The starting design is a 73-residue minibinder that lays one of its β-strands alongside a strand of the target, an N-acetylmuramoyl-L-alanine amidase from Alphaproteobacteria (the sequence may be a single domain of the enzyme). Every structure and every effect on binding described here is a computational prediction, not a measurement.

Target sequence: MITPPFALTVRWHPSPNHGPRPRAVDTLVLHYTGMPTPASALERMCDPQAEVSAHYMVDEDGSVLHLVAEDRRAWHAGVSEWRGEGDLNSRSIGVEIVNPGHEFGYRPFPAIQMQAVIALCQQILARHPAITPCRIVAHADIAPSRKEDPGELFDWPLLAAAGVGFFPSEADLRAVAPVADGDVAGCLARLGYPLRPVATDGRVGGGGVEKALIAFQRRYCPTNLSGQADLPTRQMLAAVEKGLSSC

Starting binder sequence: MKKKTATKEILKLNENITALAIKSDRPNKVLIVYSLPLPDGSYKIPPGIYVKEEDADKKFEELKEWLKEEYGN

Predicted complex (target, then binder):
């Protein structure tokens, strides 16, 4: 369903955690909260000493808080890169989707929550036409060595069916040859994935292609998080690259 | 025809309120989405409205006039 069958209330609940934007909005980043409770996530995003925030929080019951005005920079992406450009906070809208996450009890996203995410994202995309399908991303996509969210249970195909992002159909998959082993890293880079890991202390870690593959698999191959360029993954890489070629 | 499916901003009552026609997932249909202001800076998003492409401009103008009448002053 591309819109919920009921009216959704977006409640203004201002966070102090924001700054000026030096760049126009052209990216949408989807997160899960990764906190034990929605209250603890909200408290953190509104605590000026925590210095983290997002534009929106979507709870499991489908309720939506608007925390940061869209013309302000929220602090959600951290050290990040997409399509060769860093500092995604400055050019993105961040949506935090309540889920305890892999650390505190990762679980499916309720249907009513996903309906609210869709309705909210449709409004965001309408307000920001520069957000093309290749710039609708997971936190894990832009920071694959540090982040896993919104994770493999997040229903990206459902969003794509509602006009939020792209997900290949079976026909799209049948229409392409798999990416060759030697071009997997190149394909990931062309899609936008950072291939050099960034450690929180500034050190460069190893396994950048493997981390990008896991991030790709969480979104596009959610039953296979191998980090390996197996045949189904290479098929999906080809289909995704072709489907996003107009970017 | 200039545009087949396009985002239009026809009415902006404040920074949180818009009425927009957007691309539909249904062939030959336009989805009209809109938001309604609430007193505290919050807003409401009603269910979207599917219309045929040939009717979209008319429906959009009707919605725009209704929004102006209810919220524009």
């Amino acid at each position: 369903m591309i819109t919920p069958p009921f009216a959704l209330t977006v409640r203004w609940h201002p966070s102090p955690n924001h700054g000026p934007r030096p760049r126009a909005v052209d990216t949408l980043v989807l997160h899960y909260t990764g906190m034990p409770t929605p209250a603890s996530a909200l408290e953190r995003m509104c605590d000026p000493q925590a210095e983290v925030s997002a534009h929106y929080m979507v709870d499991e019951d489908g309720s939506v808080l608007h925390l940061v005005a869209e013309d302000r920079r929220a602090w959600h992406a951290g050290v990040s890169e997409w399509r060769g450009e860093g500092d995604l906070n400055s050019r993105s809208i961040g949506v935090e989707i309540v889920n305890p996450g892999h650390e505190f009890g990762y679980r499916p996203f309720p249907a009513i929550q996903m309906q609210a995410v869709i309705a909210l994202c449709q409004q965001i995309l309408a307000r920001h036409p520069a957000i093309t399908p290749c710039r609708i991303v997971a936190h894990a996509d832009i920071a694959p060595s540090r982040k896993e969210d919104p994770g493999e249970l997040f229903d990206w195909p459902l969003l794509a069916a509602a006009g939020v992002g792209f997900f290949p159909s079976e026909a799209d998959l049948r229409a392409v040859a798999p990416v060759a082993d030697g071009d997997v890293a190149g394909c990931l880079a062309r899609l936008g994935y950072p291939l050099r890991p960034v450690a929180t202390d500034g050190r460069v870690g190893g396994g950048g292609v493997e981390k990008a593959l896991i991030a790709f698999q969480r979104r596009y191959c959610p039953t296979n998080l191998s980090g390996q360029a197996d045949l189904p993954t290479r098929q999906m890489l080809a289909a995704v690259e072709k489907g996003l070629s107009s970017c | 025809m200039k545009k087949k499916t396009a985002t239009k901003e026809i009415l902006k009552l404040n920074e949180n309120i818009t009425a927009l026609a957007i691309k539909s997932d249904r062939p030959n249909k336009v989805l009209i989405v809109y938001s309604l202001p609430l007193p505290d800076g919050s807003y409401k998003i009603p269910p979207g409205i599917y219309v045929k492409e040939e009717d979209a401009d008319k429906k959009f103008e009707e919605l725009k006039e209704w929004l102006k009448e209810e919220y524009g002053n």

In the binder's fourth strand, Y43 and I45 form backbone hydrogen bonds with target V10 and L8. The I45 side chain lies against target L8, V10 and Q123. Binder S42 rests on target R11 and hydrogen-bonds to the backbone of target W12, while binder K44 and P47 meet target A7 and F6. From the second strand, binder L20 and I22 reach a target helix at A126 and Q122, respectively. Each round makes one edit to the reference, meaning the best design so far.

## Round 1: I22L

I22L may leave the binder about as potent at binding the target as the reference, according to the prediction. Leucine lies against target Q122, as isoleucine does, and elsewhere binder I10 and T18 pick up target A126 and R127. The two side chains are hydrophobic isomers, and this contact seems indifferent to where the branch falls. The starting design remains the reference.

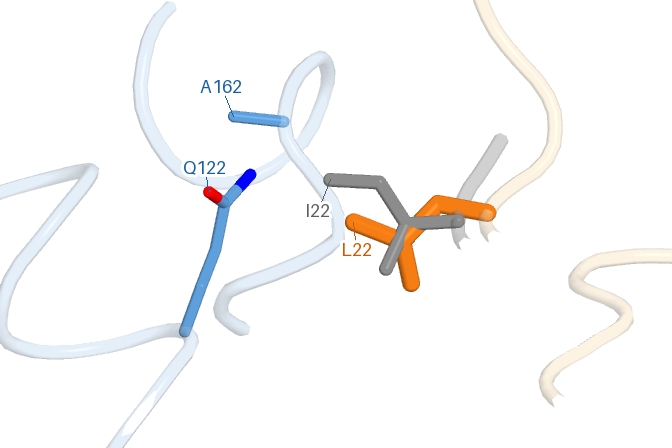
I22L near target Q122 and A162, with the old binder laid onto the new pose; in the close-ups, the old side chain is gray, the new one orange and the target's residues blue. The close-ups each come from a single predicted structure, whose polar contacts are dashed; a bond that most other predictions lack is treated as absent in the text.

## Round 2: P46A

The P46A mutant is classified as strongly affinity-enhancing in the prediction. In the loop after the fourth strand, proline only grazes target A7, whereas alanine settles against target P4 and F6. The binder repositions: its Y34 now contacts target F6 and hydrogen-bonds to the backbone of target P4, and its V33 reaches target A126 as L20 leaves it. Removing the proline ring frees the backbone, which plausibly lets a small, nonpolar side chain fit against the target's N-terminal segment. P46A is carried forward.

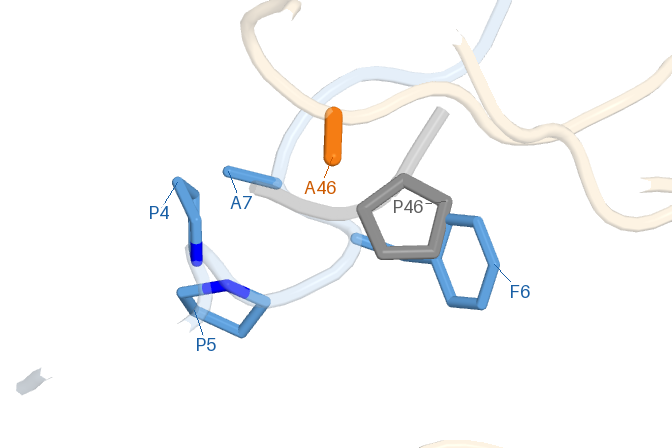
P46A with target P4, P5, F6 and A7.

## Round 3: I22S

I22S keeps predicted affinity essentially unchanged. In the new pose, binder position 22 faces target A126, and serine maintains that contact. Binder R26 and Y50 gain hydrogen bonds to the backbone of target A161 and A162, and binder Y43 exchanges target Y56 for H66 as a hydrogen-bond partner. Since both leucine and the small, polar serine are tolerated, hydrophobic bulk at position 22 appears to contribute little. The reference keeps I22.

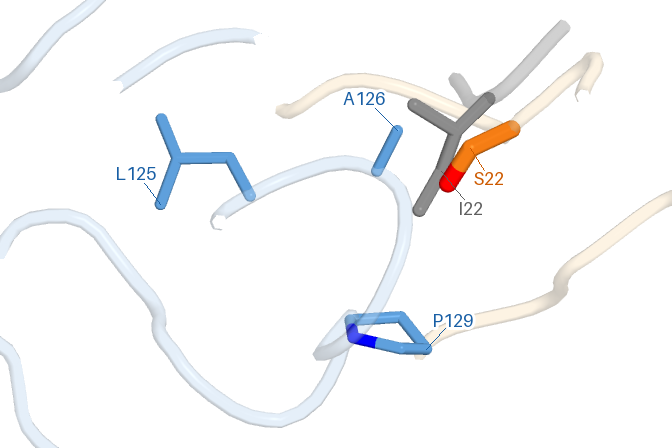
I22S with target L125, A126 and P129.

## Round 4: S42Y

Benchmarked against the reference, the S42Y variant ranks far lower for predicted binding. Serine in the binder's pairing strand touches target R11 and hydrogen-bonds to the backbone of target W12. Tyrosine lies across target T9 and R11 but gives up that bond, although binder G41 forms a backbone bond with W12. The site seems to suit a short hydroxyl side chain that can reach the neighboring backbone, and extra aromatic surface does not compensate. S42 stays.

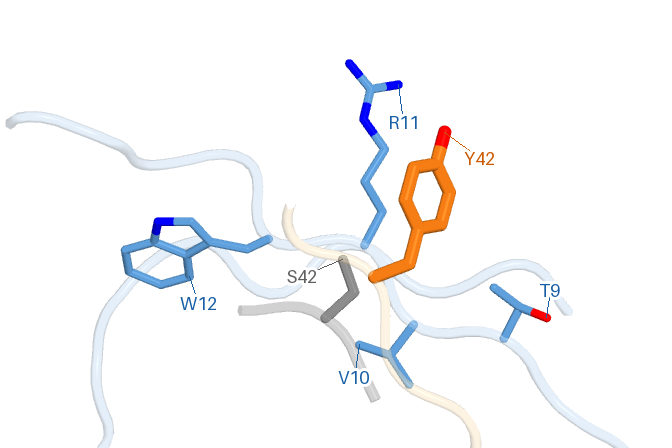
S42Y with target T9, V10, R11 and W12.

## Round 5: L36W

The predicted effect of L36W is to reduce binding sharply. Leucine in the binder's third strand sits against target F6, while tryptophan merely brushes target A7. The binder moves, its Y34 loses target P4 and F6, and its S42 loses the bond to target W12. The indole is probably too large for the space beside F6, so that accommodating it disrupts neighboring contacts. The edit is dropped.

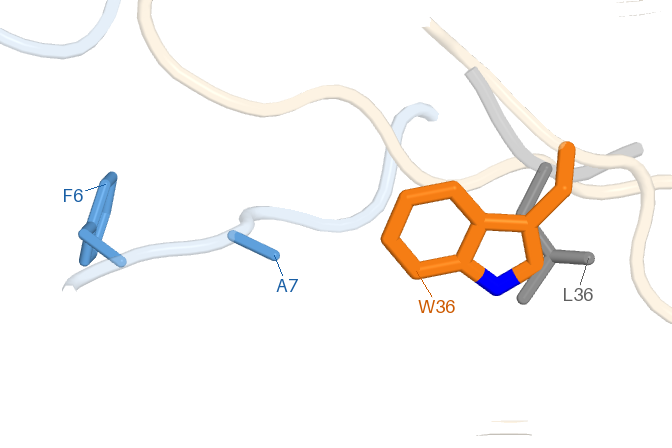
L36W with target F6 and A7.

## Round 6: A46E

A46E is expected to render the binder far less potent at binding than the reference. Alanine's contacts with target P4 and F6 give way to a glancing approach to target A7. In the altered pose, binder L31 and V33 lose their hold on the target helix. Binder E15 hydrogen-bonds to the backbone of target E70, but this also brings like charges together. Both glutamate and proline fare much worse than alanine, suggesting a snug nonpolar site that accepts neither a long, charged side chain nor a constrained backbone. A46 is retained.

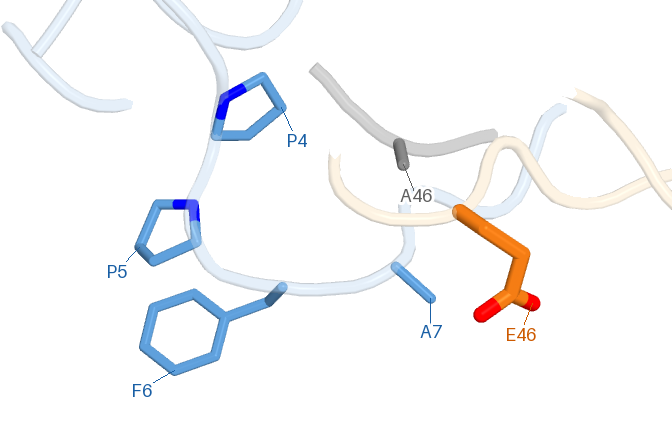
A46E with target P4, P5, F6 and A7.

## Round 7: W66L

The prediction classifies the W66L mutant as roughly affinity-neutral. Tryptophan on the binder's helix rests against target T3, whereas leucine makes only marginal contact with target P5. The rest of the interface holds, so the large ring's contact appears dispensable in this design. The reference keeps W66.

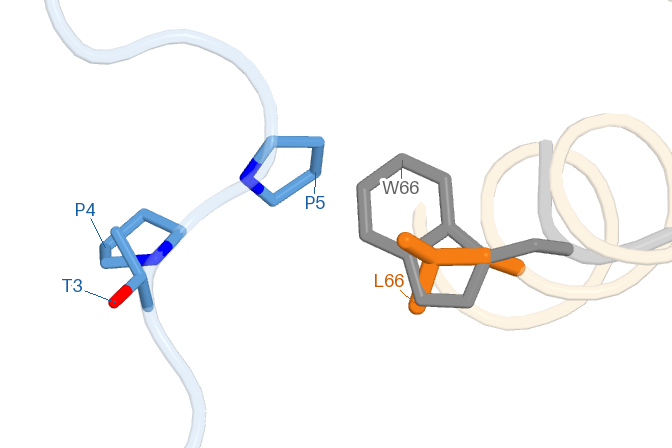
W66L with target T3, P4 and P5.

## Round 8: V33L

V33L lowers the binder's predicted affinity. Valine in the third strand spans target Q122, Q123 and A126, but leucine retains only Q122. The binder resettles, bringing its P47 to target A119 and its W66 to target P4, while its Y34 and L36 come away from target F6. A compact, β-branched residue suits a strand and probably lets this one lie close to the target helix, which the longer leucine may hinder. V33 stays.

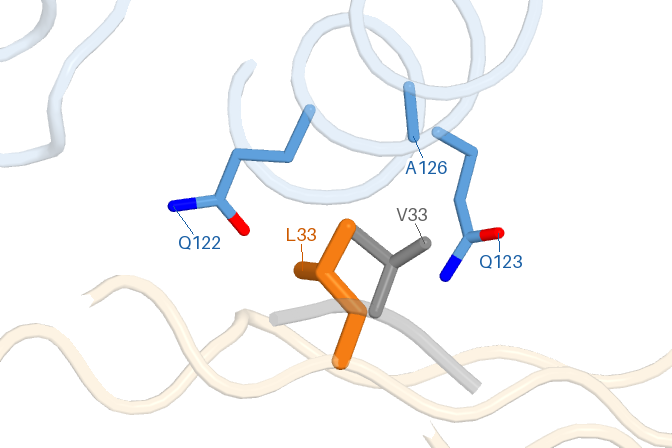
V33L with target Q122, Q123 and A126.

## Round 9: Y43F

Against the reference, the Y43F variant ranks much lower for computed binding. Phenylalanine preserves both the backbone pairing and the side-chain contact with target V10, but cannot make tyrosine's hydrogen bonds to target Y56 and R127. The binder also moves, separating its V33 from target A126 and its Y34 from target P4 and F6. Because only a hydroxyl is removed, the result suggests that this group helps fix the binder's orientation by engaging the polar residues around the ring. The edit is not kept.

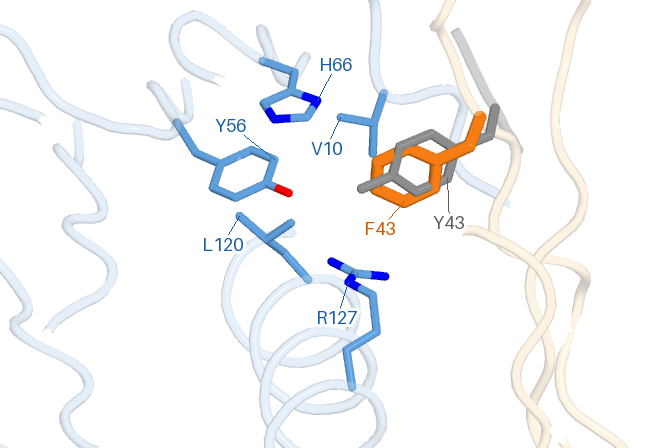
Y43F with target V10, Y56, H66, L120 and R127.

## Round 10: D40H

What D40H does, in the prediction, is boost binding. Aspartate and histidine in this binder loop both lie at the fringe of target W12. The differences appear elsewhere: binder K4 gains target P129 and T132, binder S24 hydrogen-bonds to the backbone of target A126, and binder S42 loses contact with target R11. Removing a negative charge may help, but the local contacts do not explain the gain. D40H joins P46A in the reference.

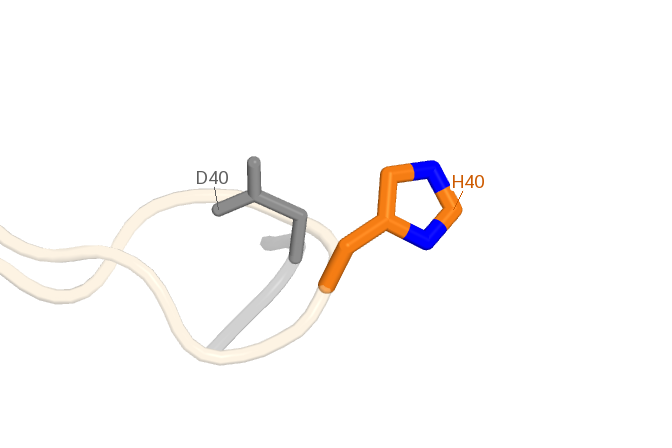
D40H, with no target residue close enough to be drawn.

## Round 11: H40E

Relative to the reference, H40E may make the binder much less potent, as modelled. Glutamate, like histidine, scarcely reaches target W12. Binder K4 loses target T132 and binder S24 loses target A126, while new contacts form between binder D25 and target P133 and between binder K44 and target T9. Histidine outperforms both acidic residues, which is consistent with negative charge being unfavorable here, though no direct repulsion is evident. H40 is retained.

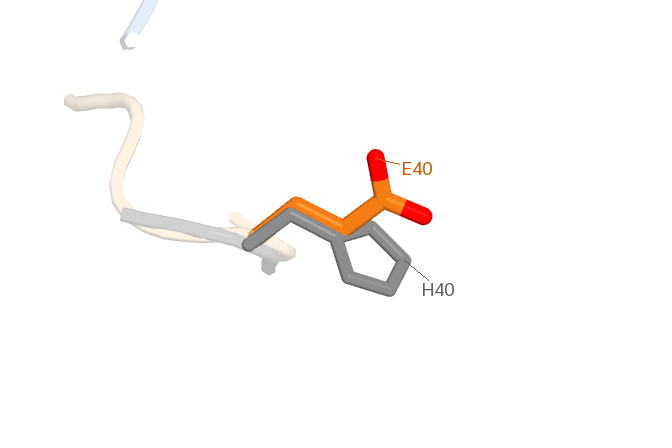
H40E, with no target residue near enough to appear.

## Round 12: K59E

The K59E mutant is classified as strongly affinity-reducing in the computation. Lysine on the binder's helix has no consistent partner on the target, whereas glutamate touches target M1. Meanwhile, binder K4 leaves target P129 and T132, and binder S24 loses its bond to target A126. The charge reversal could disturb the binder's own helix or its overall electrostatics, but the contacts do not establish a cause. K59 stays.

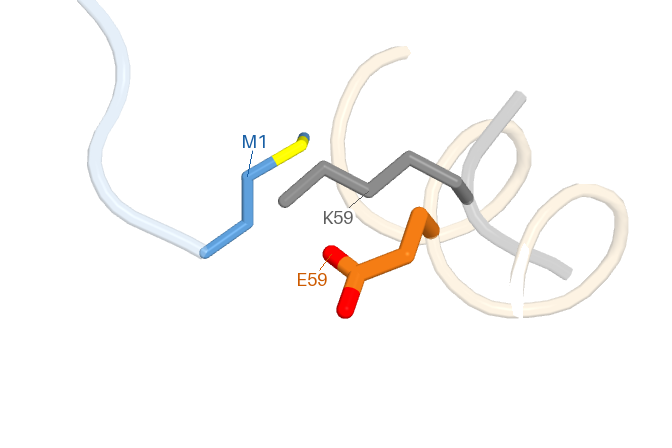
K59E with target M1.

## Round 13: K44I

K44I raises predicted affinity. Lysine in the pairing strand leans on target F6, while isoleucine only skims target A7, L8 and T9. Binder Y34 and A46 gain contact with target P4, and binder K4 loses target T132. Since isoleucine itself makes so little contact, the benefit is probably indirect: its preference for β-structure may steady the strand between Y43 and I45, which bond to the target's backbone. K44I is carried forward.

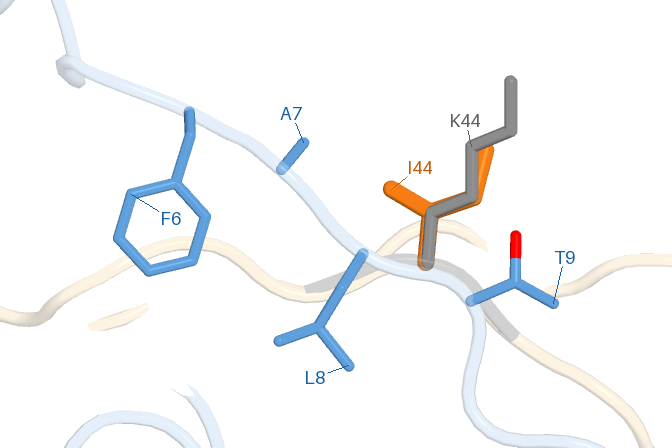
K44I with target F6, A7, L8 and T9.

## Round 14: R26F

Compared with the reference, the R26F variant ranks lower for predicted binding. Arginine in the binder's second strand lies along target L125 and hydrogen-bonds to the backbone of target I131. Phenylalanine gives up both and touches target G163 instead, while binder I22 gains target R127. Arginine seems to suit this spot because it combines an aliphatic stem with a hydrogen-bonding tip, which phenylalanine lacks. The edit is dropped.

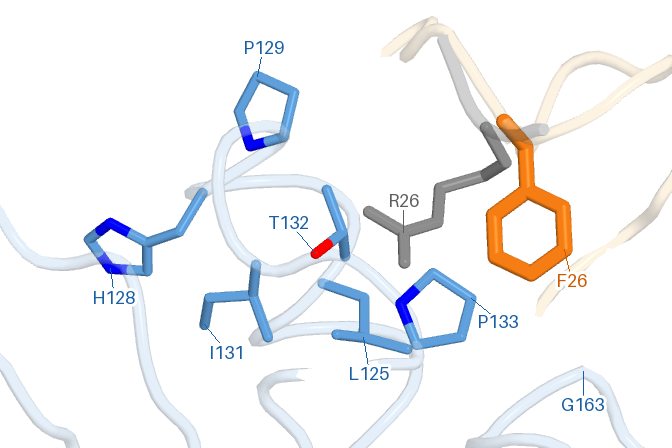
R26F with target L125, H128, P129, I131, T132, P133 and G163.

## Round 15: K4L

The expected effect of K4L is to reduce binding greatly. Lysine near the binder's N-terminus rests against target P129, but leucine finds no lasting contact. Binder A6 also loses P129, and binder S24 parts from target A126, despite new contacts by binder L20, D25 and V33. Lysine's long, flexible chain may be able to cover the proline while keeping its charge in solvent, a role the shorter, branched leucine would fill poorly. K4 stays.

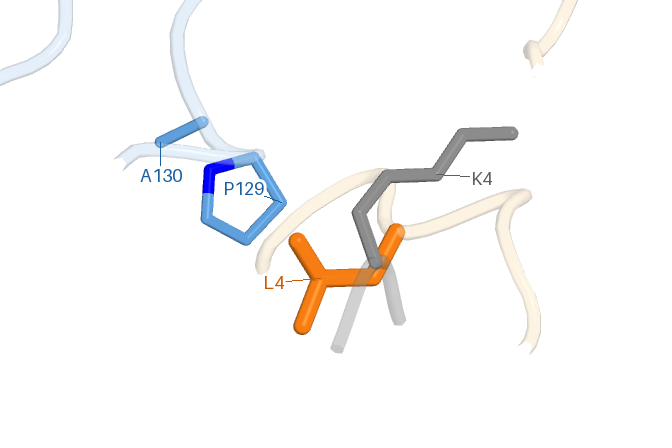
K4L with target P129 and A130.

## The final design and the target's preferences

The best design overall is the reference from round 13, which carries P46A, D40H and K44I. It is predicted to bind far better than the starting design, and its interface is modelled with confidence.

Final binder sequence: MKKKTATKEILKLNENITALAIKSDRPNKVLIVYSLPLPHGSYIIAPGIYVKEEDADKKFEELKEWLKEEYGN

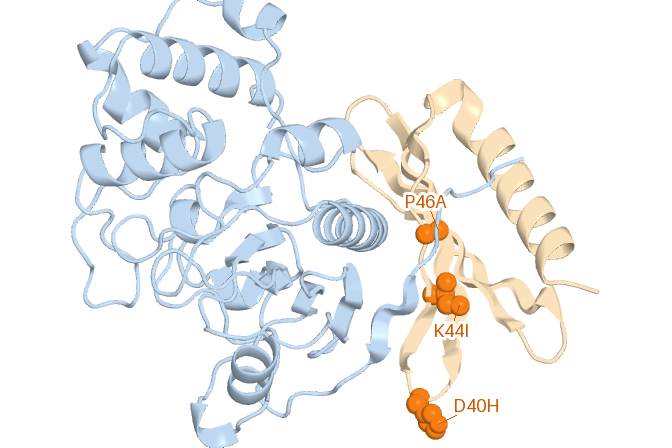
The whole final complex, with the target in pale blue, the binder in pale orange and the side chains that differ from the start as orange spheres.

The predictions favor an interface built on strand pairing, with binder Y43 and I45 bonded to the backbone of target V10 and L8. Along that strand they favor serine at 42 to reach the backbone of target W12, isoleucine over lysine at 44, and tyrosine at 43, whose hydroxyl bonds to target H66 in the final model. Beside the target's N-terminal segment, small alanine is preferred at binder position 46 and leucine over tryptophan at 36.

Against the target helix, the preferred arrangement has compact valine at binder position 33, with binder L31 and S24 also meeting target A126. Along the following target loop, long, flexible basic side chains are favored, with binder R26 bonding to the backbone of I131 and binder K4 covering P129. Binder positions 22 and 66 tolerate the substitutions tried.

The predictions argue against larger side chains at binder positions 33, 36 and 42, proline or glutamate at 46, and loss of the hydroxyl at 43. They also disfavor the hydrophobic replacements tried at 4 and 26, and acidic residues at 40 and 59, where histidine and lysine do better despite having little or no contact with the target.